Researcher: The target is an mRNA interferase, with this sequence: MSMSLLRRGQIVLVSFDPTVGSEARKTRPAVVVSNNAANSVAARSSQATITVLPVTSNTARVLPFQVLLPTDATGLDRDSKAQAEQVRTISVTRVIRPVGWVPAELMGAIDEALRVHLSL

The binder is a nanobody, starting from this sequence: EVQLLESGGGEVQPGGSLRLSCAASGFTYRNYNDSWYRQAPGKQREWVSHIASDGSISYAESVKGRFTISRDNAKNTLYLQMSSLRAEDTAVYYCARVAFYLGIIIEVWGQGTLVTVKP

This is the structural model for those sequences.
Amino acid sequence: MSMSLLRRGQIVLVSFDPTVGSEARKTRPAVVVSNNAANSVAARSSQATITVLPVTSNTARVLPFQVLLPTDATGLDRDSKAQAEQVRTISVTRVIRPVGWVPAELMGAIDEALRVHLSL
Amino acid sequence: EVQLLESGGGEVQPGGSLRLSCAASGFTYRNYNDSWYRQAPGKQREWVSHIASDGSISYAESVKGRFTISRDNAKNTLYLQMSSLRAEDTAVYYCARVAFYLGIIIEVWGQGTLVTVKP
Repeated sequence: MSMSLLRRGQIVLVSFDPTVGSEARKTRPAVVVSNNAANSVAARSSQATITVLPVTSNTARVLPFQVLLPTDATGLDRDSKAQAEQVRTISVTRVIRPVGWVPAELMGAIDEALRVHLSL
Repeated sequence: EVQLLESGGGEVQPGGSLRLSCAASGFTYRNYNDSWYRQAPGKQREWVSHIASDGSISYAESVKGRFTISRDNAKNTLYLQMSSLRAEDTAVYYCARVAFYLGIIIEVWGQGTLVTVKP
């Protein structure tokens, strides 16, 4: 048994909805980017939502709104990237399990990737 | 003292079926999600199926249409009905439970049960 908080910077395994009705759901890691007040509410209610950046292991090209996530720093199986251009809200029931954490030194890059993508 | 205990593994011919069980004990949280994972020899553990607290179900593409996850909340038991088994389904199968309580994620794993698919 292990315990962790549901917090900004956590990496979780998520079951994402298919984009076409007959397709199977896809699981991918994702970085929690919603604020921790919202995350605390979501952790207390299975009906609440959190905001995440999907993660992919396809790191051949890392764009300015993406952030490289090294396997040895994060708990991911492989070097991966967070995709701010795919930011989305999910129900907390879509969270399958905790995976790891984005190191504090990389959260600044996550913040910048979001600013770039969203023109903030 | 929270425990998950898998059972039902064994040896089976290709095309055969098995039903795995995962009995939970010492677990008193009401909001939880259950999953099956598997780990083939020399491979990383991979997610197989998930059933959420709201009853929503999902499957890995490799098992969709062949495996069925279910849960009996009265018996505190998770099931995986496996059919049309193939050699690539040979693995140790693990159940895991994730609960959300007071801002905390609580994760519990079983010890695993071996499934061997042999010609």

Where do they meet?

Modeller: Numbering each chain sequentially, the binder's CDR3 pairs its backbone with target Ser2, Ser4 and Leu6, while CDR1, CDR2 and the framework gather mainly around target Val95 to Arg97 and Ala24 to Thr27. All structures and binding effects here are computed, not measured, and may be mistaken.

Researcher: Each trial alters the best design so far, the template. What does I105N do?

Modeller: Its predicted effect is strongly negative. In CDR3, Ile105 pairs with the backbone of target Ser4 and rests against target Leu6 and Pro98. With asparagine no reliable complex emerges, probably because an amide suits that nonpolar patch poorly.

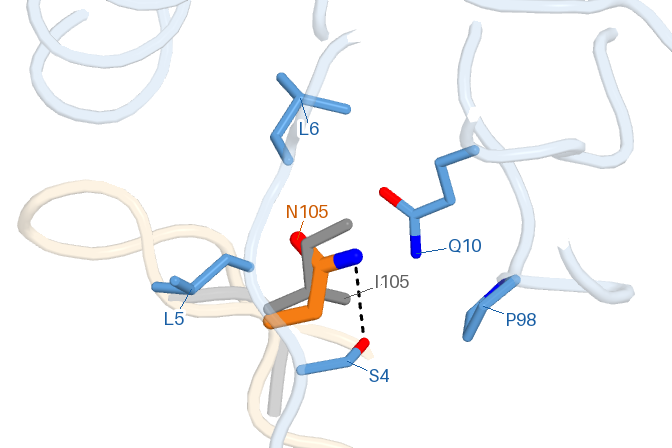
I105N near target Ser4, Leu6 and Pro98, with the old side chain gray, the new one orange and target residues blue. Only one of the repeated predictions is pictured each time, with dashes for its possible hydrogen bonds; some don't hold up in repeat predictions, and the text doesn't count them.

Researcher: What about N33Y, V98I, I104R and E107R together?

Modeller: They are predicted to be highly deleterious. The original residues contact target Val95, Arg97 and Met3, and the variant cannot be placed with confidence. Reversing Glu107's charge would break its salt bridge to target Arg97, though that substitution is not isolated.

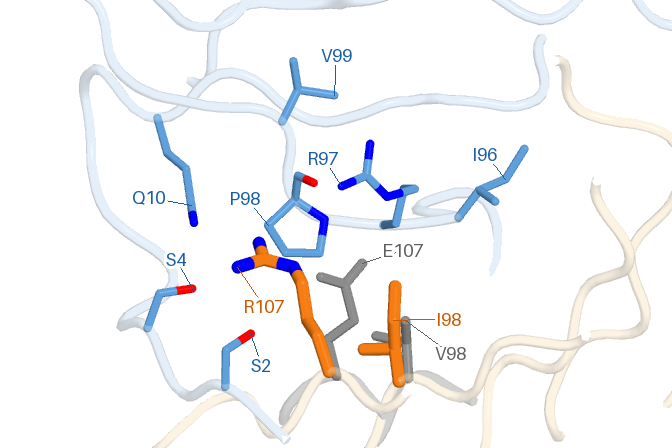
E107R and V98I laid onto the template's pose, near target Ser2, Arg97 and Pro98.

Researcher: And S35W, D54I, I57Y and G103I?

Modeller: The predicted effect is again very negative, with no dependable pose. Gly103 has a backbone hydrogen bond to target Leu6, while the other three only graze the target. Added bulk may crowd the interface.

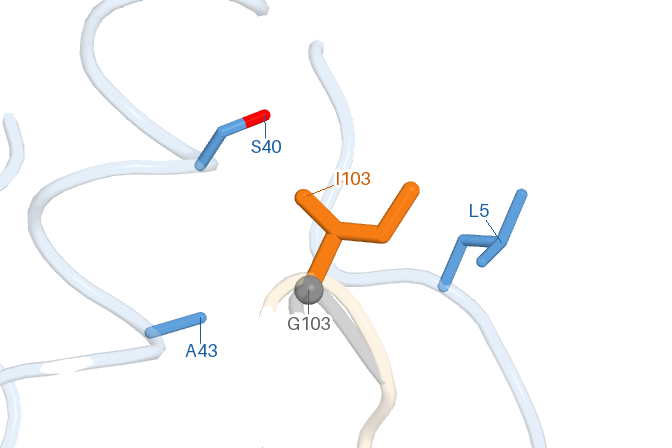
G103I beside target Leu5, Ser40 and Ala43.

Researcher: How does S56M fare?

Modeller: It is predicted to be beneficial and enters the template. In CDR2, serine scarcely reaches target Arg25, whereas methionine lies against both Arg25 and Arg94, plausibly along their hydrocarbon stems. Binder Asp54 also gains a salt bridge to target Arg94.

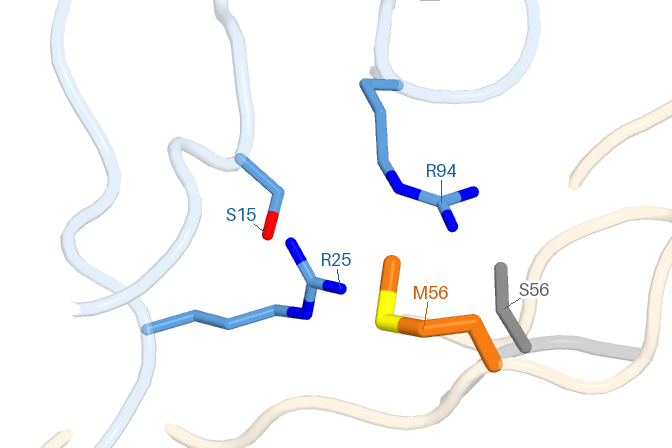
S56M beside target Ser15, Arg25 and Arg94.

Researcher: What follows from L102D?

Modeller: A positive predicted effect, so it is carried forward. Leucine at this CDR3 position only brushes target Ala43 and Arg44. Aspartate forms a salt bridge with that arginine, apparently outweighing the loss of binder Gly103's hydrogen bond to target Leu6.

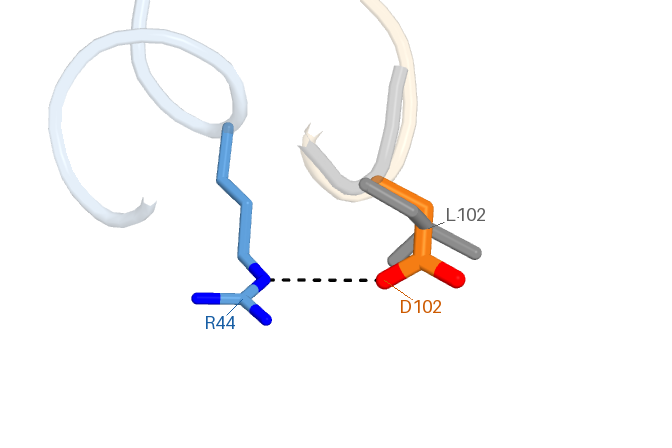
L102D beside target Arg44.

Researcher: Take N33D, Y101H, I105L and V108T.

Modeller: That set is predicted to be strongly deleterious, leaving the pose uncertain. It alters Asn33, which hydrogen-bonds to the backbone of target Val95 and Ile96, along with the side chains packed against target Met1, Leu6 and Pro98. Their separate effects are unknown.

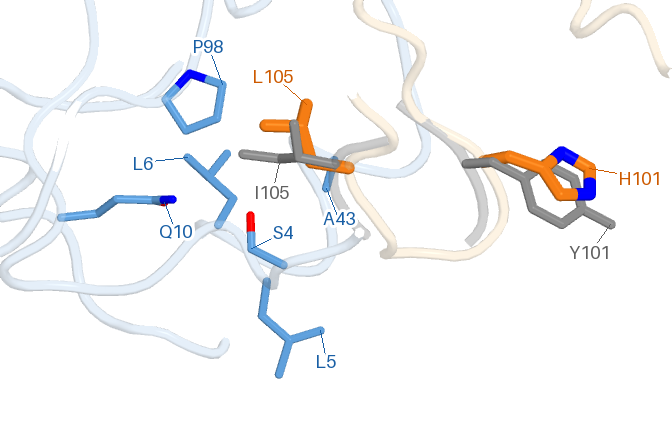
I105L and Y101H laid onto the template's pose, near target Leu6, Ala43 and Pro98.

Researcher: What does I106L do?

Modeller: Its predicted effect is sharply negative. In CDR3, isoleucine contacts target Met1; leucine keeps that contact and adds target Met3, while hydrogen bonds appear elsewhere to target Ser45 and Thr93. The contacts do not explain the decline.

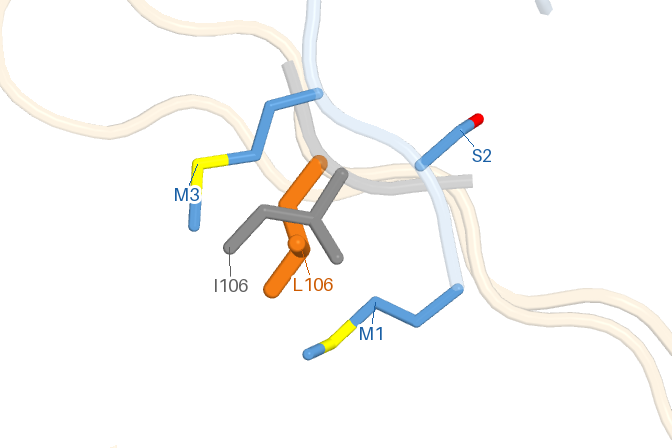
I106L beside target Met1, Ser2 and Met3.

Researcher: And R30S, N31R, D102L and I104L?

Modeller: Together they are predicted to be highly beneficial, giving a new template. In CDR1, Asn31 merely rests on target Ser46, while Arg31 lies against target Ser45 and Ser46 and hydrogen-bonds to the backbone of Ala42 and Ala43. Binder position 104 shifts from target Met3 to Leu5, restoring Leu102 gives up the salt bridge, and position 30 has no lasting contact either way. Among other gains, framework Gln44 bonds to the backbone of target Asp77.

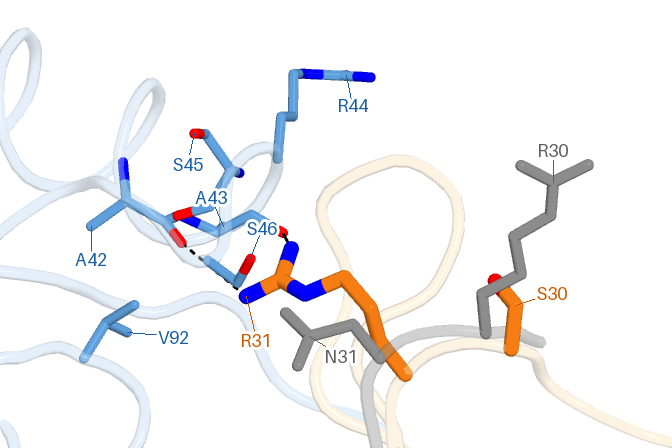
N31R and R30S, with target Ala42 through Ser46 and Val92.

Researcher: What if R31N alone reverses one of those?

Modeller: The predicted effect is negative, so Arg31 stays. Asparagine retains only target Ser46, and binder Gln44 loses its hydrogen bond. Arginine therefore contributes in its own right, probably by reaching backbone carbonyls at the end of the target's helix.

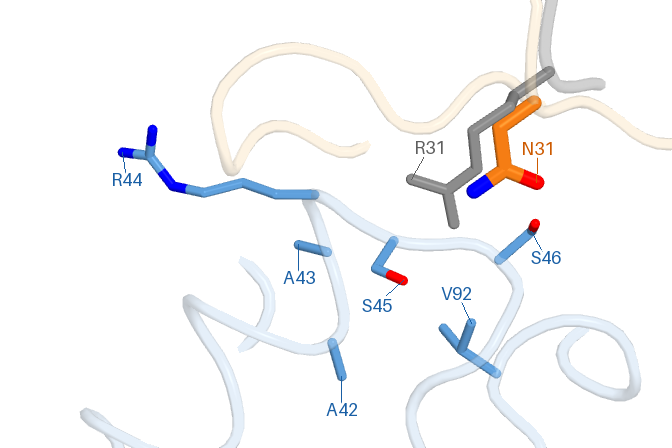
R31N beside target Ala42, Ala43, Ser45 and Ser46.

Researcher: How about R31Q, N33D, L102I and G103A?

Modeller: They are predicted to be severely deleterious, and no convincing complex forms. Positions 102 and 103 hardly touch the target, so disrupted hydrogen bonding from Arg31 and Asn33 is a plausible but unproven cause.

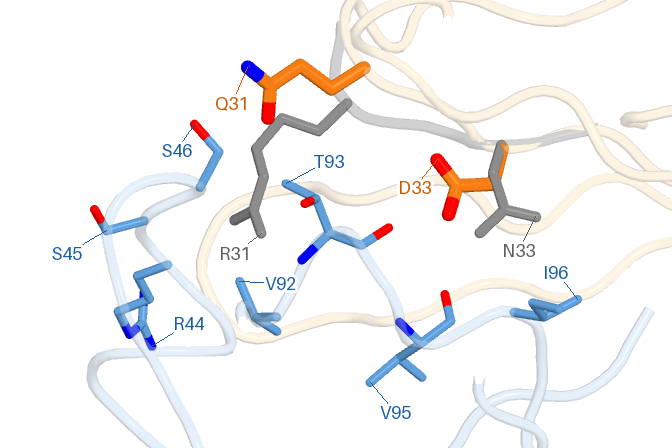
R31Q and N33D laid onto the template's pose, near target Ser45, Ser46, Val95 and Ile96.

Researcher: What happens with F100Y?

Modeller: It is predicted to be neutral, and the template keeps phenylalanine. That CDR3 ring sits against target Ala43, Val92 and Val95. Tyrosine retains only the alanine contact, so some loss of packing seems tolerable.

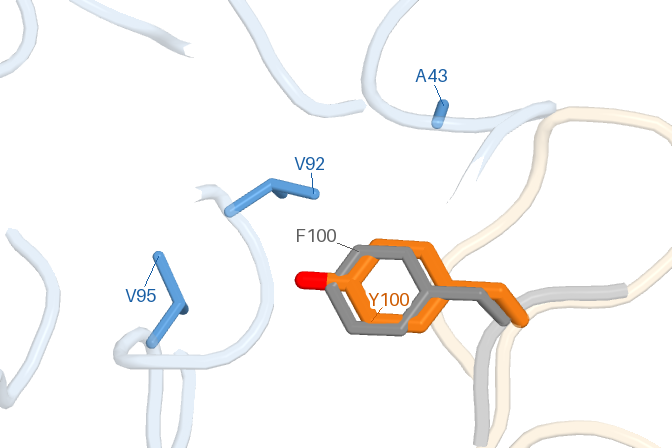
F100Y beside target Ala43, Val92 and Val95.

Researcher: And S35Y?

Modeller: A large negative effect is predicted. Ser35 in CDR1 just grazes target Ile96, and tyrosine leaves no trustworthy pose. There is probably too little room for a ring, consistent with the earlier set containing S35W.

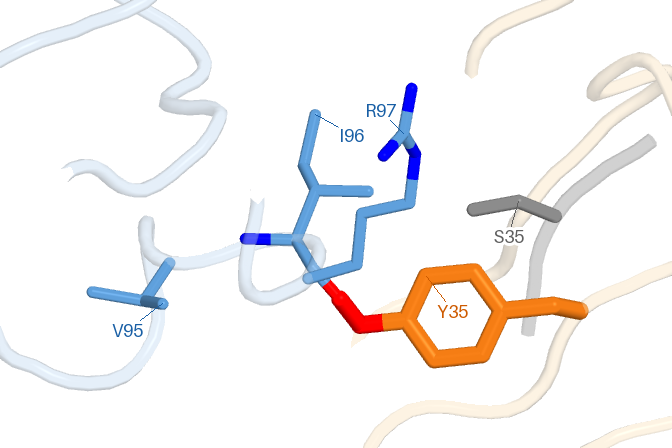
S35Y beside target Val95, Ile96 and Arg97.

Researcher: Consider M56S, Y101V, L102G and I106T.

Modeller: The combination is predicted to be very deleterious. Ser56 gives up methionine's packing against target Arg25 and Arg94, and position 106 moves from target Met1 to Met3. Positions 101 and 102 stay peripheral, while binder Asn33 loses its hold on target Ile96. New contacts elsewhere, including hydrogen bonds to target Ser45 and Thr93, apparently cannot compensate.

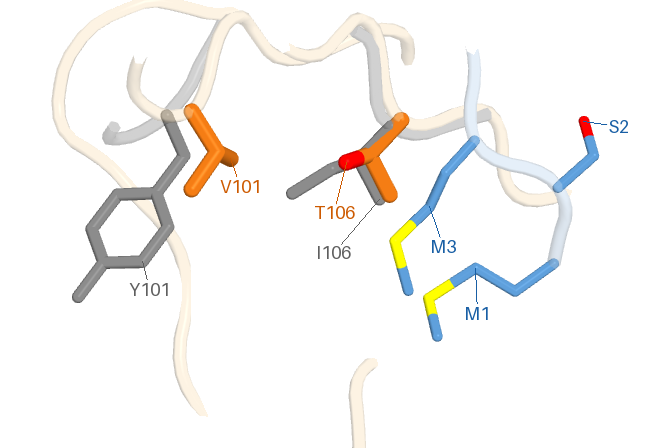
I106T and Y101V, with target Met1, Ser2 and Met3.

Researcher: What does I105G do?

Modeller: The predicted effect is strongly negative, with no settled pose. Glycine could in principle still pair with target Ser4, but has no side chain for target Leu6 and Pro98, and may make the binder's strand too flexible.

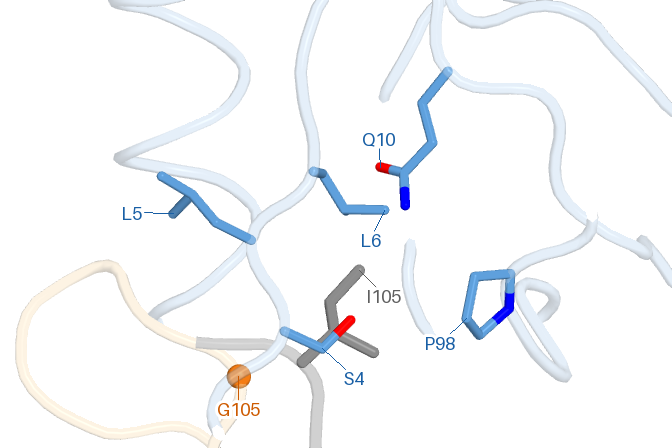
I105G beside target Ser4, Leu6 and Pro98.

Researcher: How does V98Y fare?

Modeller: It is predicted to be highly deleterious. Val98 in CDR3 fits against target Arg97 and Pro98, and the variant cannot be reliably positioned. Tyrosine may crowd that arginine, which binder Tyr37, Glu107 and Trp109 also surround.

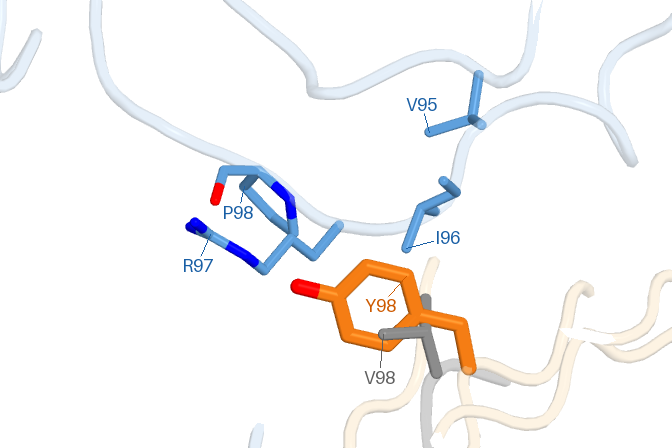
V98Y beside target Val95 through Pro98.

Researcher: And R31D, H50L, V98S and F100R?

Modeller: Their predicted effect is heavily negative, and the binding mode is unresolved. Aspartate cannot donate Arg31's hydrogen bonds, and Arg100 would bring charge to a nonpolar patch. His50 and Val98 also supplied packing against target Ile96 to Pro98, so any of the four could contribute.

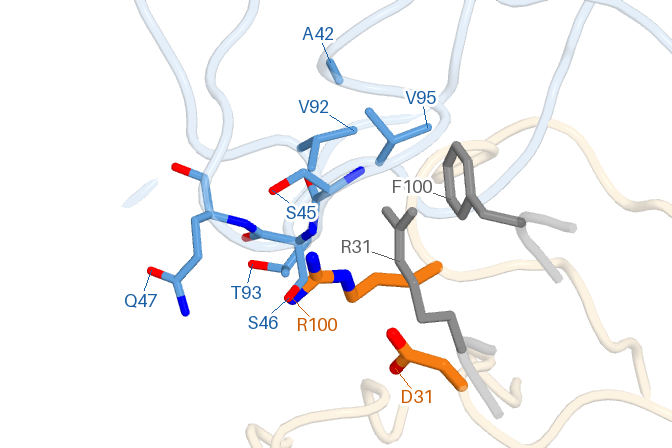
R31D and F100R laid onto the template's pose, near target Ala42, Ser46, Val92 and Val95.

Researcher: What about R31T, V98I, F100S and I106F?

Modeller: These are predicted to be strongly deleterious, with no credible pose. Both side chains that reach target Ala43 shrink, while those against target Arg97 and Met1 grow. Gaps, crowding or both may be responsible.

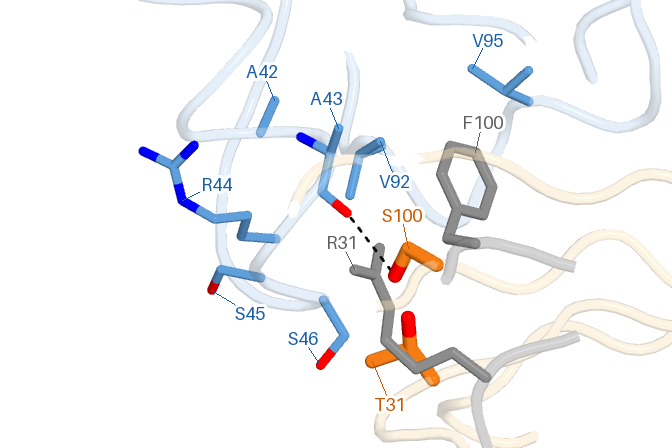
R31T and F100S beside target Ala42, Ala43, Val92 and Val95.

Researcher: Take R31A, F100W, I105Y and E107R.

Modeller: The predicted effect is very negative, and the complex is uncertain. Arg31's hydrogen bonds and Glu107's salt bridge would go, while larger rings would have to fit against target Val92 and Leu6. No single substitution can be blamed.

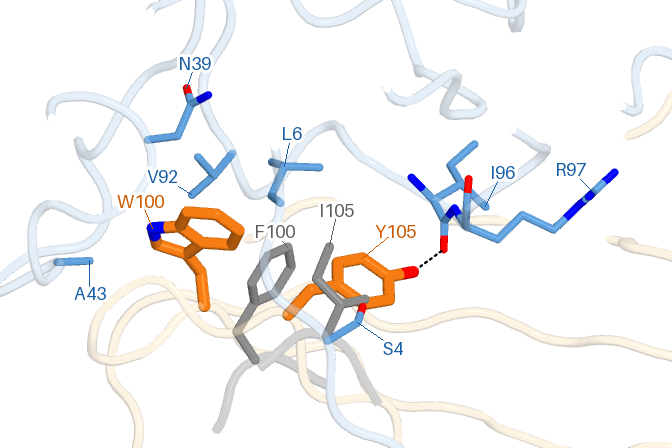
I105Y and F100W beside target Ser4, Leu6, Ala43 and Val92.

Researcher: What does I105M do?

Modeller: It is predicted to be neutral, so isoleucine stays. Methionine preserves the backbone bond to target Ser4 and the packing against Leu6 and Pro98, although binder Glu1 and Phe100 lose target Met1 and Val95, respectively. Set beside asparagine and glycine, this suggests the position needs a nonpolar side chain of about this size.

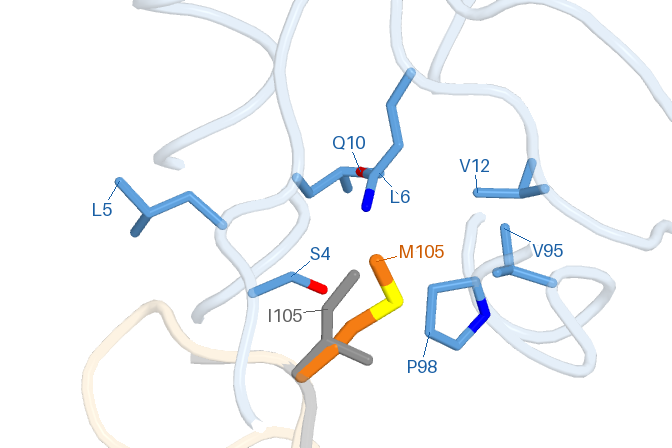
I105M beside target Ser4, Leu6 and Pro98.

Researcher: Which design is best overall?

Modeller: The template carrying R30S, N31R, S56M and I104L, with position 102 back at leucine. It has a confidently modelled interface and is predicted to be far better than the start. Its sequence is: EVQLLESGGGEVQPGGSLRLSCAASGFTYSRYNDSWYRQAPGKQREWVSHIASDGMISYAESVKGRFTISRDNAKNTLYLQMSSLRAEDTAVYYCARVAFYLGLIIEVWGQGTLVTVKP

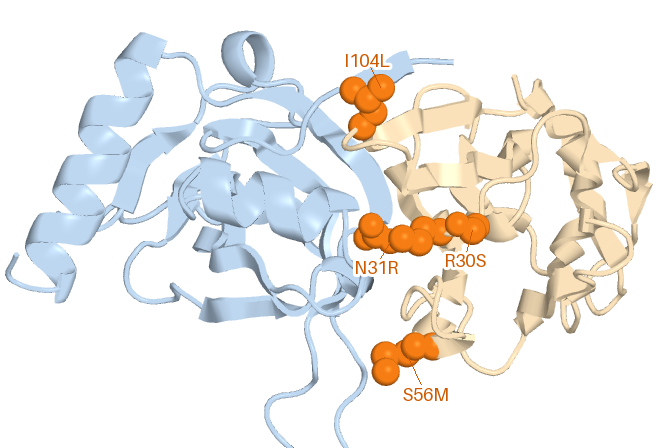
The final complex, with the target pale blue, the binder pale orange and side chains that differ from the start as orange spheres.

Researcher: What does this target want from a binder?

Modeller: The predictions favor a CDR3 strand whose positions 105 and 107 pair with the backbone of target Ser4 and Ser2. Isoleucine or methionine at 105 covers target Leu6 and Pro98, acidic Glu107 and compact Val98 meet target Arg97, and phenylalanine or tyrosine at 100 rests on target Ala43.

In CDR1 they favor hydrogen bonds to the target's backbone, from a long arginine at 31 and, less certainly, asparagine at 33. In CDR2, methionine at 56 suits target Arg25 and Arg94, with binder Asp54 offering a countercharge. Aspartate at 102 can pair with target Arg44, but the best design does without it.

They disfavor large rings at binder positions 35 and 98, a polar or absent side chain at 105, and probably a positive charge at 107. Even leucine for isoleucine at 106 is predicted to be costly, so neither a conservative substitution nor extra contacts guarantee a better design.